Recognition of the ferric uptake regulation protein by a nanobody

The ferric uptake regulation protein is a bacterial regulator of genes involved in metal balance. The site considered here lay in its N-terminal region, across several helices and their adjoining loops, where charged side chains flanked a nonpolar patch. All structures were computed, and every effect on binding was inferred from those models rather than measured.

Target sequence: MREKEAHQRLIDCGVRPSIQRLAIMEYLLTHFTHPTVEDVYQSLCDRIPKLSRTTVYNTLRLFSEHHVAQMITIDDHHVCYDGNTEPHVHFFCKRCGKVTDLFQERAPRMDVQRILDDGSLVDDVQLYYKGVCAECRSKVEN

Starting nanobody sequence: DVQLQASGGGSVQAGGSLRLSCVASQNVSNFFELGWYRQVPGSQRERVALIIYEYTDYAGSVEGRFTISRDNAKNSIYLQMNNLKPEDSAVYYCRAEDPGPYWGQGTQVTVSS

Modelled complex:
């Protein structure tokens, strides 16, 4: 029996389900490849009715605003999305452009949903490492 | 391995009804997306109906006339087709996706005027 994870995620975050929203959410929950709007659109457009790039963009923006997913904005040229909303670090390789996840002991702890000394509420934290991945470094060191 | 067995096709007069069935080799609740597609020779398969959880979508040409449903206890999905038109003549395929895709073998529907 398949769990209704996509449906539950939308409901828990206050997003009204629709065929399009459910399909996009399911894609993010089953593809941890940091997809772009185009990646999501191309994967779904032949199966999911009434799907446009604009619909995908608006849905992913809605998901980010409601913390259903997170928008990964390393710079102006690298916007992608992640269905994993647990705090973790994203590593960006400046040589190959790959974005990877760093979990647990490989990354500093991140405190979200805290109140600062002046009363400000922190409701989102994004930490990026930027550098050269091990694969790209091995190619240089030969 | 997932197998889908479609049945229920046949010949009917325009205005008639048919109910298609698709029996899966495992519980249909294991799939995120279930649907019915149809194909006329020389054309691409077209989506007729889709069901994700309790949410459904229909092609405009069949909306109001066709109803997709499922019965988890019988590992089956159904397509109730009412007020059939000659344009509805096609081979109908059931489909399961995520995991998948898996396709049924098709069942012929022929509607005569």
């Amino acid at each position: 029996m398949r769990e209704k994870e996509a449906h539950q995620r939308l409901i828990d975050c206050g997003v009204r389900p629709s065929i399009q929203r459910l399909a996009i959410m399911e894609y993010l929950l089953t593809h941890f490849t940091h997809p772009t709007v185009e990646d999501v659109y191309q994967s779904l457009c032949d199966r999911i009715p009434k799907l446009s790039r604009t619909t995908v963009y608006n849905t992913l923006r809605l998901f980010s605003e409601h913390h259903v997913a997170q928008m990964i904005t390393i710079d102006d040229h690298h916007v992608c999305y992640d269905g994993n909303t647990e705090p973790h670090v994203h590593f960006f390789c400046k040589r190959c452009g790959k974005v990877t996840d760093l979990f647990q002991e490989r990354a500093p702890r991140m405190d979200v949903q805290r109140i600062l000394d002046d009363g400000s509420l922190v409701d989102d934290v994004q930490l990026y490492y930027k550098g050269v991945c091990a694969e790209c470094r091995s190619k240089v060191e030969n | 391995d997932v197998q889908l067995q479609a049945s229920g096709g046949g010949s009917v007069q325009a205005g008639g009804s048919l109910r298609l069935s698709c029996v899966a080799s495992q519980n249909v609740s294991n799939f995120f997306e279930l649907g019915w597609y149809r194909q006329v020779p020389g054309s691409q398969r077209e989506r007729v109906a889709l069901i994700i959880y309790e949410y459904t979508d229909y092609a405009g040409s069949v909306e109001g006339r066709f109803t997709i449903s499922r019965d988890n206890a019988k590992n089956s999905i159904y397509l109730q087709m009412n007020n059939l038109k000659p344009e509805d003549s096609a081979v109908y395929y059931c489909r399961a996706e995520d995991p998948g895709p898996y396709w049924g073998q098709g069942t012929q529907v022929t509607v005569s005027s």

Residues were numbered sequentially along each chain, not by an antibody scheme. Mutations were always in the binder, and each round began from the parent sequence, the best design up to that point.

Round 1 combined E54N, D57S and D98V. E54 formed a salt bridge with target K4, D57 with target K50 while touching P49, and D98 with target R2 while lying near the like-charged E26. Carrying these mutations, the binder was predicted to bind far worse than the parent, and no reliable pose emerged. Removing three salt bridges at once may have been too costly.

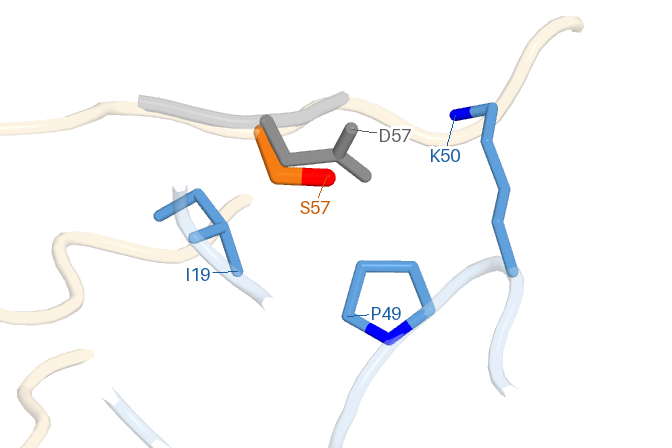
D57S on the parent pose near target I19, P49 and K50, with the old side chain gray, the new one orange and target residues blue. In every panel, a dashed line is a polar contact in that particular model; the discussion ignores those that don't recur across predictions.

Round 2 introduced S29T, L50V and Y55F. S29 touched target M1 and made a backbone hydrogen bond with R2. L50 rested on target P49, while Y55 hydrogen-bonded to target H7 and packed against H7, P17, I19 and L22. Predicted binding fell sharply. Without a trustworthy pose, the effects of the missing hydroxyl and the two newly β-branched residues could not be separated.

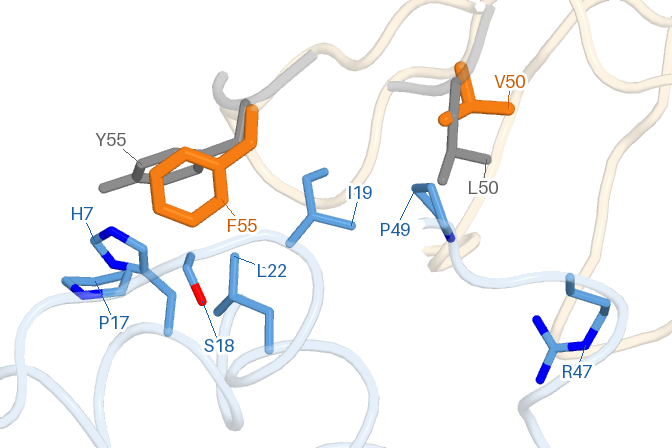
Y55F and L50V on the parent pose near target H7, I19, L22 and P49.

Round 3 tested L50V alone, at the CDR2 contact with target P49. The variant was predicted to bind far worse and had no dependable pose. This mutation could therefore have accounted for the previous result, perhaps because valine was too short to reach the proline ring.

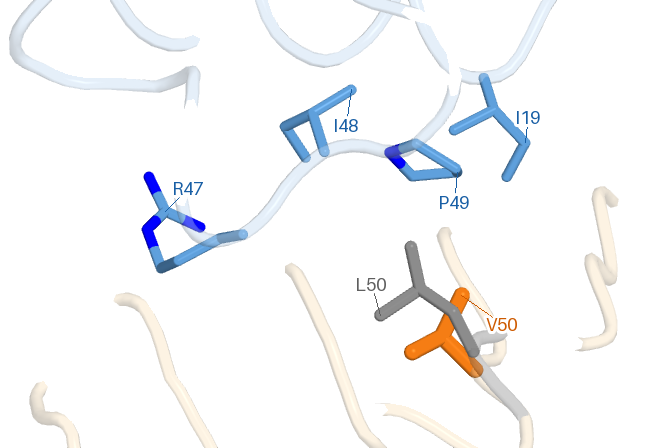
L50V on the parent pose near target I19 and P49.

Round 4 brought N30V, R95H and D98S. N30 hydrogen-bonded to the backbone of target M1, R95 lay against the like-charged target R47, and D98 sat between target R2 and E26. With these mutations, binding was expected to increase, and the variant became the parent sequence. S98 gave up the salt bridge to R2 but hydrogen-bonded to E26, while H95 only grazed target R47. V30 made a backbone hydrogen bond to target R2, L50 gained target I19, and D57 lost its bridge to target K50. Relief of two charge repulsions was a plausible cause, although no mutation was tested alone.

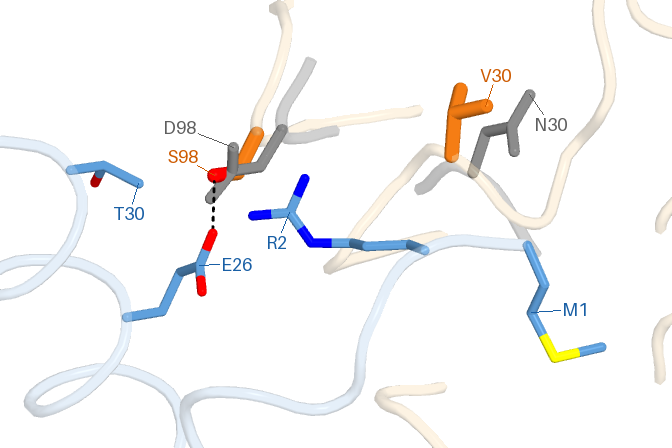
D98S and N30V near target M1, R2, E26 and T30.

Round 5 combined E54D, D57M and H95D. E54 paired with target K4, D57 touched target P49, and H95 was at the fringe of target R47. So altered, the binder was predicted to bind far worse, with no credible pose. Shortening the acid at 54 may have strained its salt bridge, but either other mutation could have been responsible.

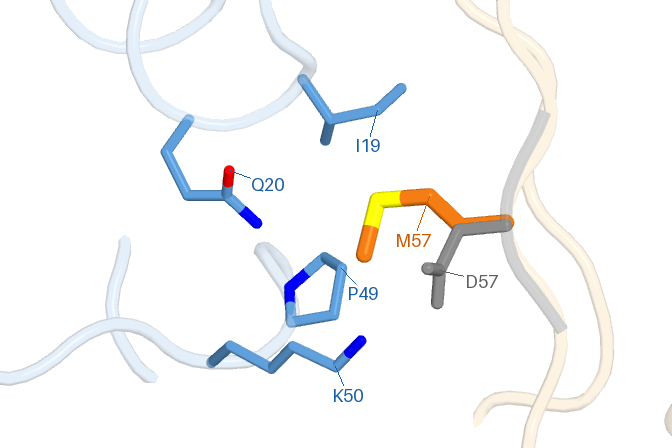
D57M on the parent pose near target I19, P49 and K50.

Round 6 made Y53L in CDR2, where the tyrosine packed against target K4, H7 and L22. Modelled binding dropped steeply, and the binder could not be placed reliably. Leucine probably could not replace the broad aromatic face lying against these side chains.

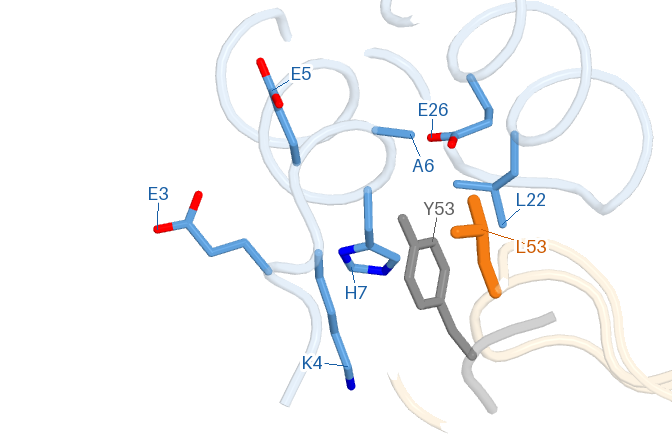
Y53L on the parent pose near target K4, H7 and L22.

Round 7 introduced V30Y, T56L and P99Y. V30 bonded through its backbone to target R2, while T56 and P99 only brushed target I19 and R2, respectively. The variant was predicted to bind far worse and yielded no settled pose. All three side chains grew, so crowding at the rim was possible.

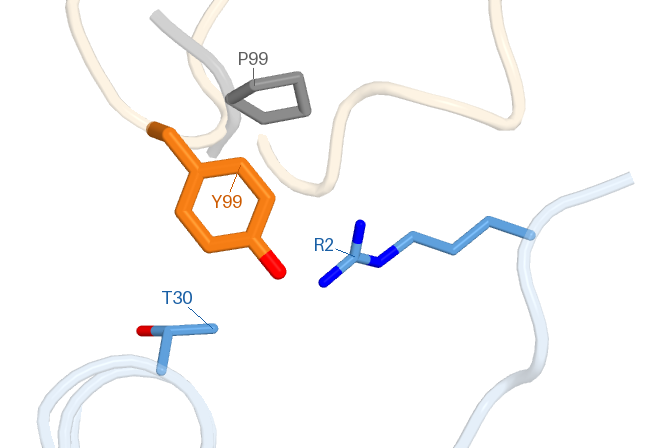
P99Y on the parent pose near target R2 and T30.

Round 8 tested Y55L, replacing a ring that lay on target H7, I19 and L22. Binding was expected to decrease greatly, and the pose was unresolved. In this parent, the smaller leucine apparently could not substitute for the tyrosine.

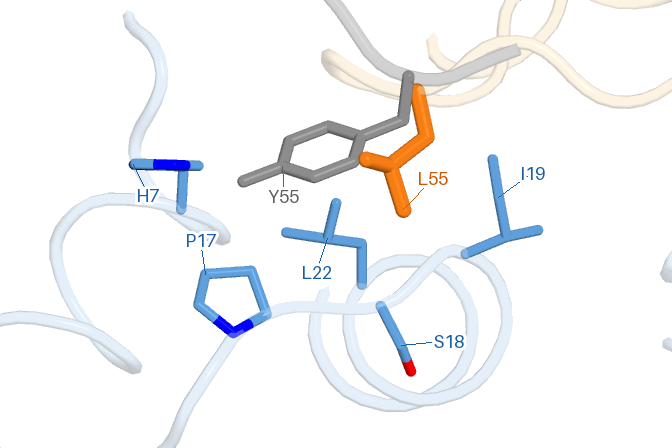
Y55L on the parent pose near target H7, I19 and L22.

Round 9 made Y58A, at a CDR2 position with no persistent target contact. Carrying it, the binder was predicted to bind better, and the mutation was kept. A58 made no lasting contact either, and V30 lost its backbone bond to target R2. The contacts did not explain the gain, which may have come from a shift in the loop.

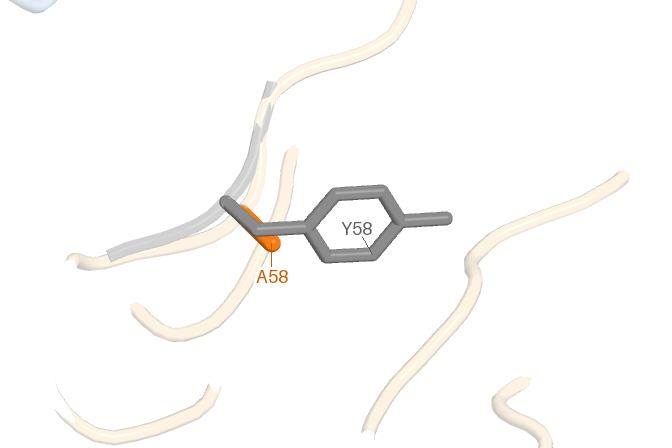
Y58A, with no target residue close enough to be drawn.

Round 10 combined E33D, L50I and Y53F. E33 formed a salt bridge with target R47, L50 touched target I19 and P49, and Y53 now lay on target E3, K4 and H7. Predicted binding went down sharply. D33 and F53 preserved their contacts, and D57 regained its bridge to target K50. However, I50 no longer reached target I19, and S29 lost its contact with target M1 and its backbone bond to R2. Together, these conservative changes seemed to loosen both the nonpolar packing and the hold on the target's N terminus.

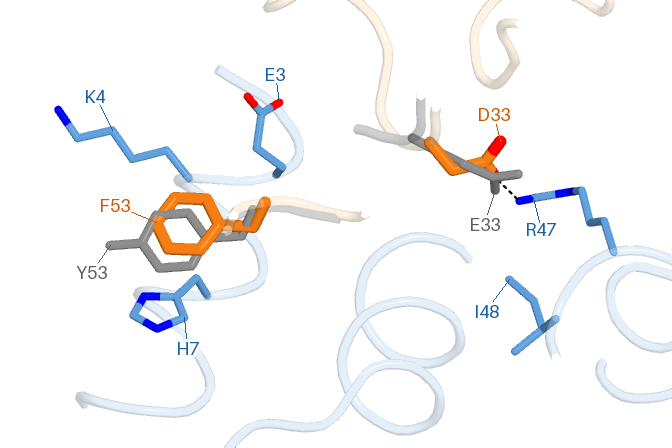
Y53F and E33D near target E3, K4, H7 and R47.

Round 11 tested T56F, where the threonine made only glancing contact with target I19. The variant was predicted to bind worse. F56 found no steady partner, while S29 lost its backbone bond to target R2, F32 its packing on that arginine, and L50 its contact with target P49. The bulky ring probably shifted the binder without adding anything.

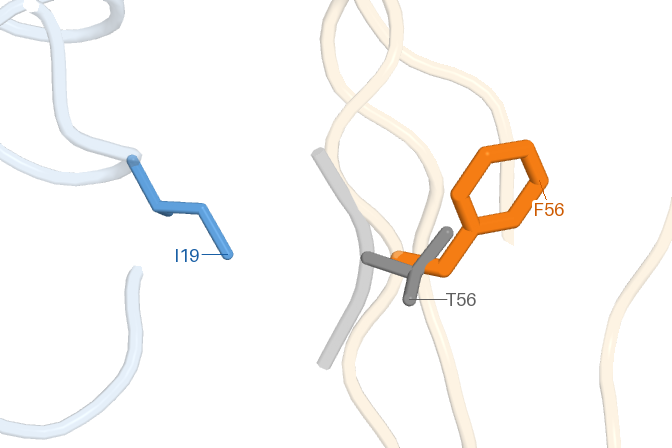
T56F near target I19.

Round 12 brought F31H, L50Q and P99Q. F31 shared a backbone hydrogen bond with target E3, L50 covered target I19 and P49, and P99 skimmed target R2. Binding was expected to fall a long way, and no convincing pose was found. A polar amide between two nonpolar partners made L50Q a suspect, though an unproven one.

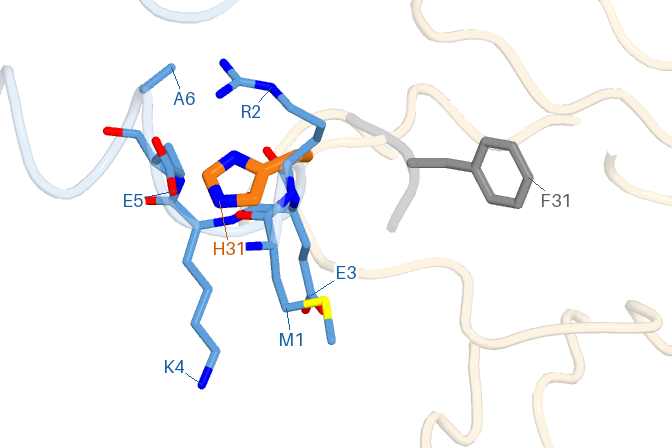
F31H on the parent pose near target R2, E3 and K4.

Round 13 made Y55L in the current parent, where Y55 packed against target P17, I19 and L22. Carrying it, the binder was predicted to bind better, and this became the parent sequence. L55 settled against target S18 and I19. The only difference from the round 8 variant was Y58A, so the value of leucine appeared to depend on that neighbor. Removing the ring at 58 may have let CDR2 seat the smaller side chain.

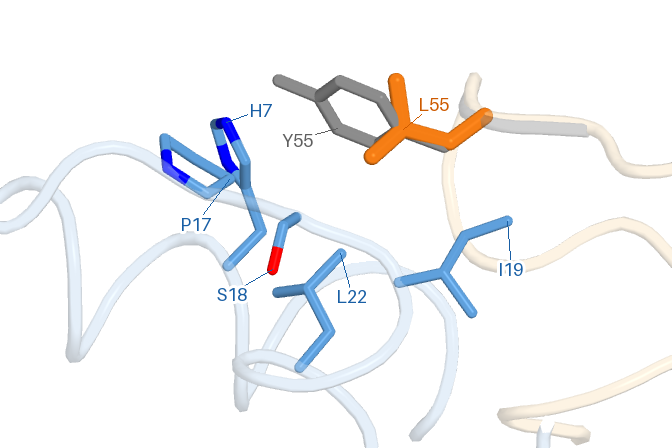
Y55L near target P17, S18, I19 and L22.

Round 14 tested D57N, where the aspartate touched target P49. Computed binding declined steeply, leaving no reliable pose. Asparagine has nearly the same shape, which pointed to the charge. Attraction to nearby target K50 may have mattered even without a steady salt bridge.

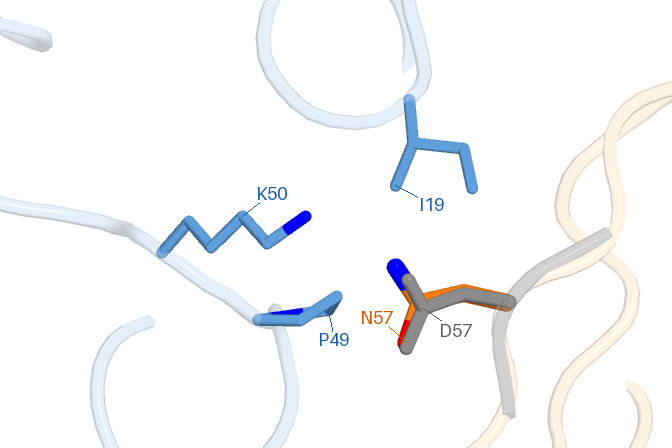
D57N on the parent pose near target P49 and K50.

Round 15 made L55E at the contact with target S18 and I19. The variant was predicted to bind far worse, and its pose was uncertain. Burying a carboxylate against isoleucine would probably cost hydration with little return.

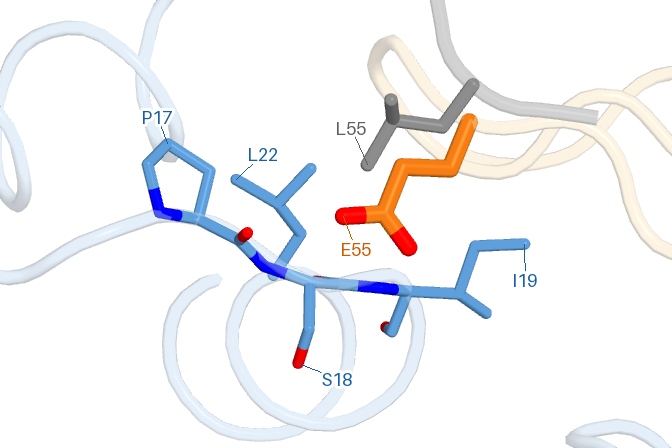
L55E on the parent pose near target S18 and I19.

Round 16 placed L55I at the same contact with target S18 and I19. Binding was again expected to decrease greatly, with no dependable pose. Isoleucine matches leucine in size and nonpolar character but branches nearer the backbone, suggesting that shape also mattered here.

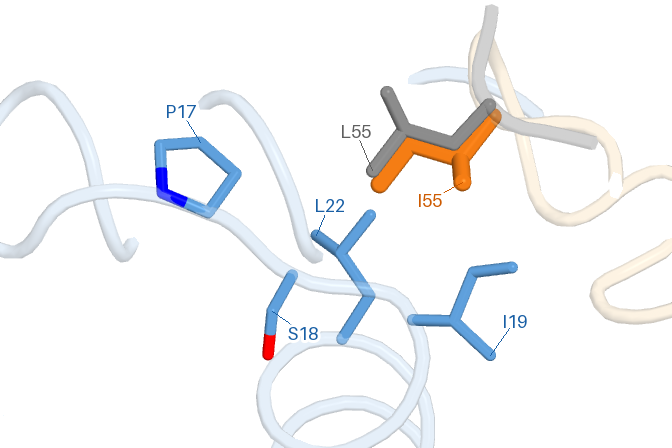
L55I on the parent pose near target S18, I19 and L22.

Round 17 tested L50S, replacing the leucine that spanned target I19 and P49. With serine, the binder was predicted to bind far worse and could not be docked reliably. As with valine, a shorter side chain probably left the patch uncovered.

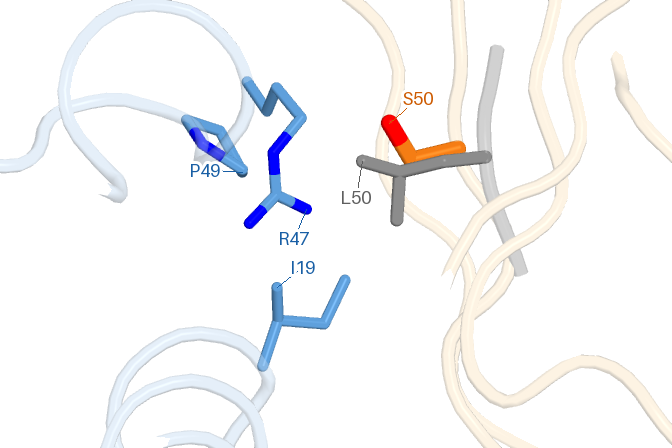
L50S near target I19, R47 and P49.

Round 18 combined S29L, F32M and L50A. S29 made backbone hydrogen bonds with target R2 and E3, F32 nestled among target R2, A6, L22, A23 and E26, and L50 lay on target I19 and P49. Predicted binding fell sharply, and no credible pose remained. Truncation at 50 fitted the earlier pattern, so the separate effects at 29 and 32 stayed unknown.

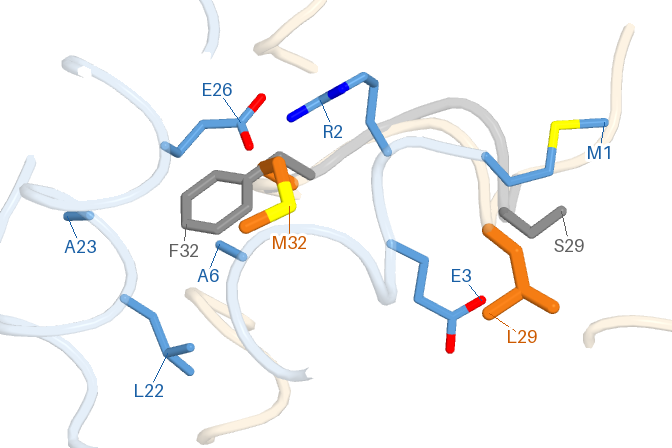
F32M and S29L on the parent pose near target R2, E3, L22 and E26.

The best design overall came from round 13 and carried N30V, Y55L, Y58A, R95H and D98S. It was predicted to bind far better than the starting nanobody, with a confidently modelled interface.

Final nanobody sequence: DVQLQASGGGSVQAGGSLRLSCVASQNVSVFFELGWYRQVPGSQRERVALIIYELTDAAGSVEGRFTISRDNAKNSIYLQMNNLKPEDSAVYYCHAESPGPYWGQGTQVTVSS

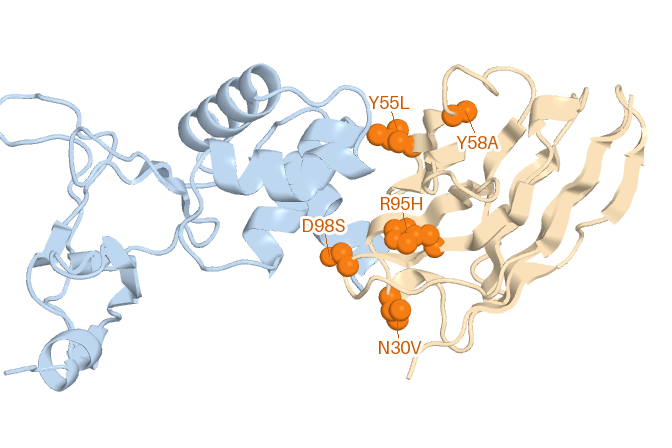
The final complex, with the target pale blue, the binder pale orange and side chains that differ from the start as orange spheres.

The predictions favored a binder that covered the target's nonpolar patch with closely fitted side chains. These were leucine at 50 against target I19 and P49, I52 against target L22, and leucine at 55 against target S18 and I19, the last provided that 58 was alanine. An aromatic ring at 53 lay on target K4 and H7, while F32 sat against target L22 and A23, although its mutation was never tested alone.

Around this core, the favored design held the target's N terminus through the backbone of binder residues 29 and 31, with framework R70 and N72 engaging target E3. Acidic E33 and E97 met target R47, D57 stayed near target P49 and K50, and neutral S98 hydrogen-bonded to target E26. The predictions argued against shortening 50, placing an acid or a β-branched residue at 55, adding bulk at 56 or neutralizing 57. More tentatively, they disfavored like charges facing target E26 and R47.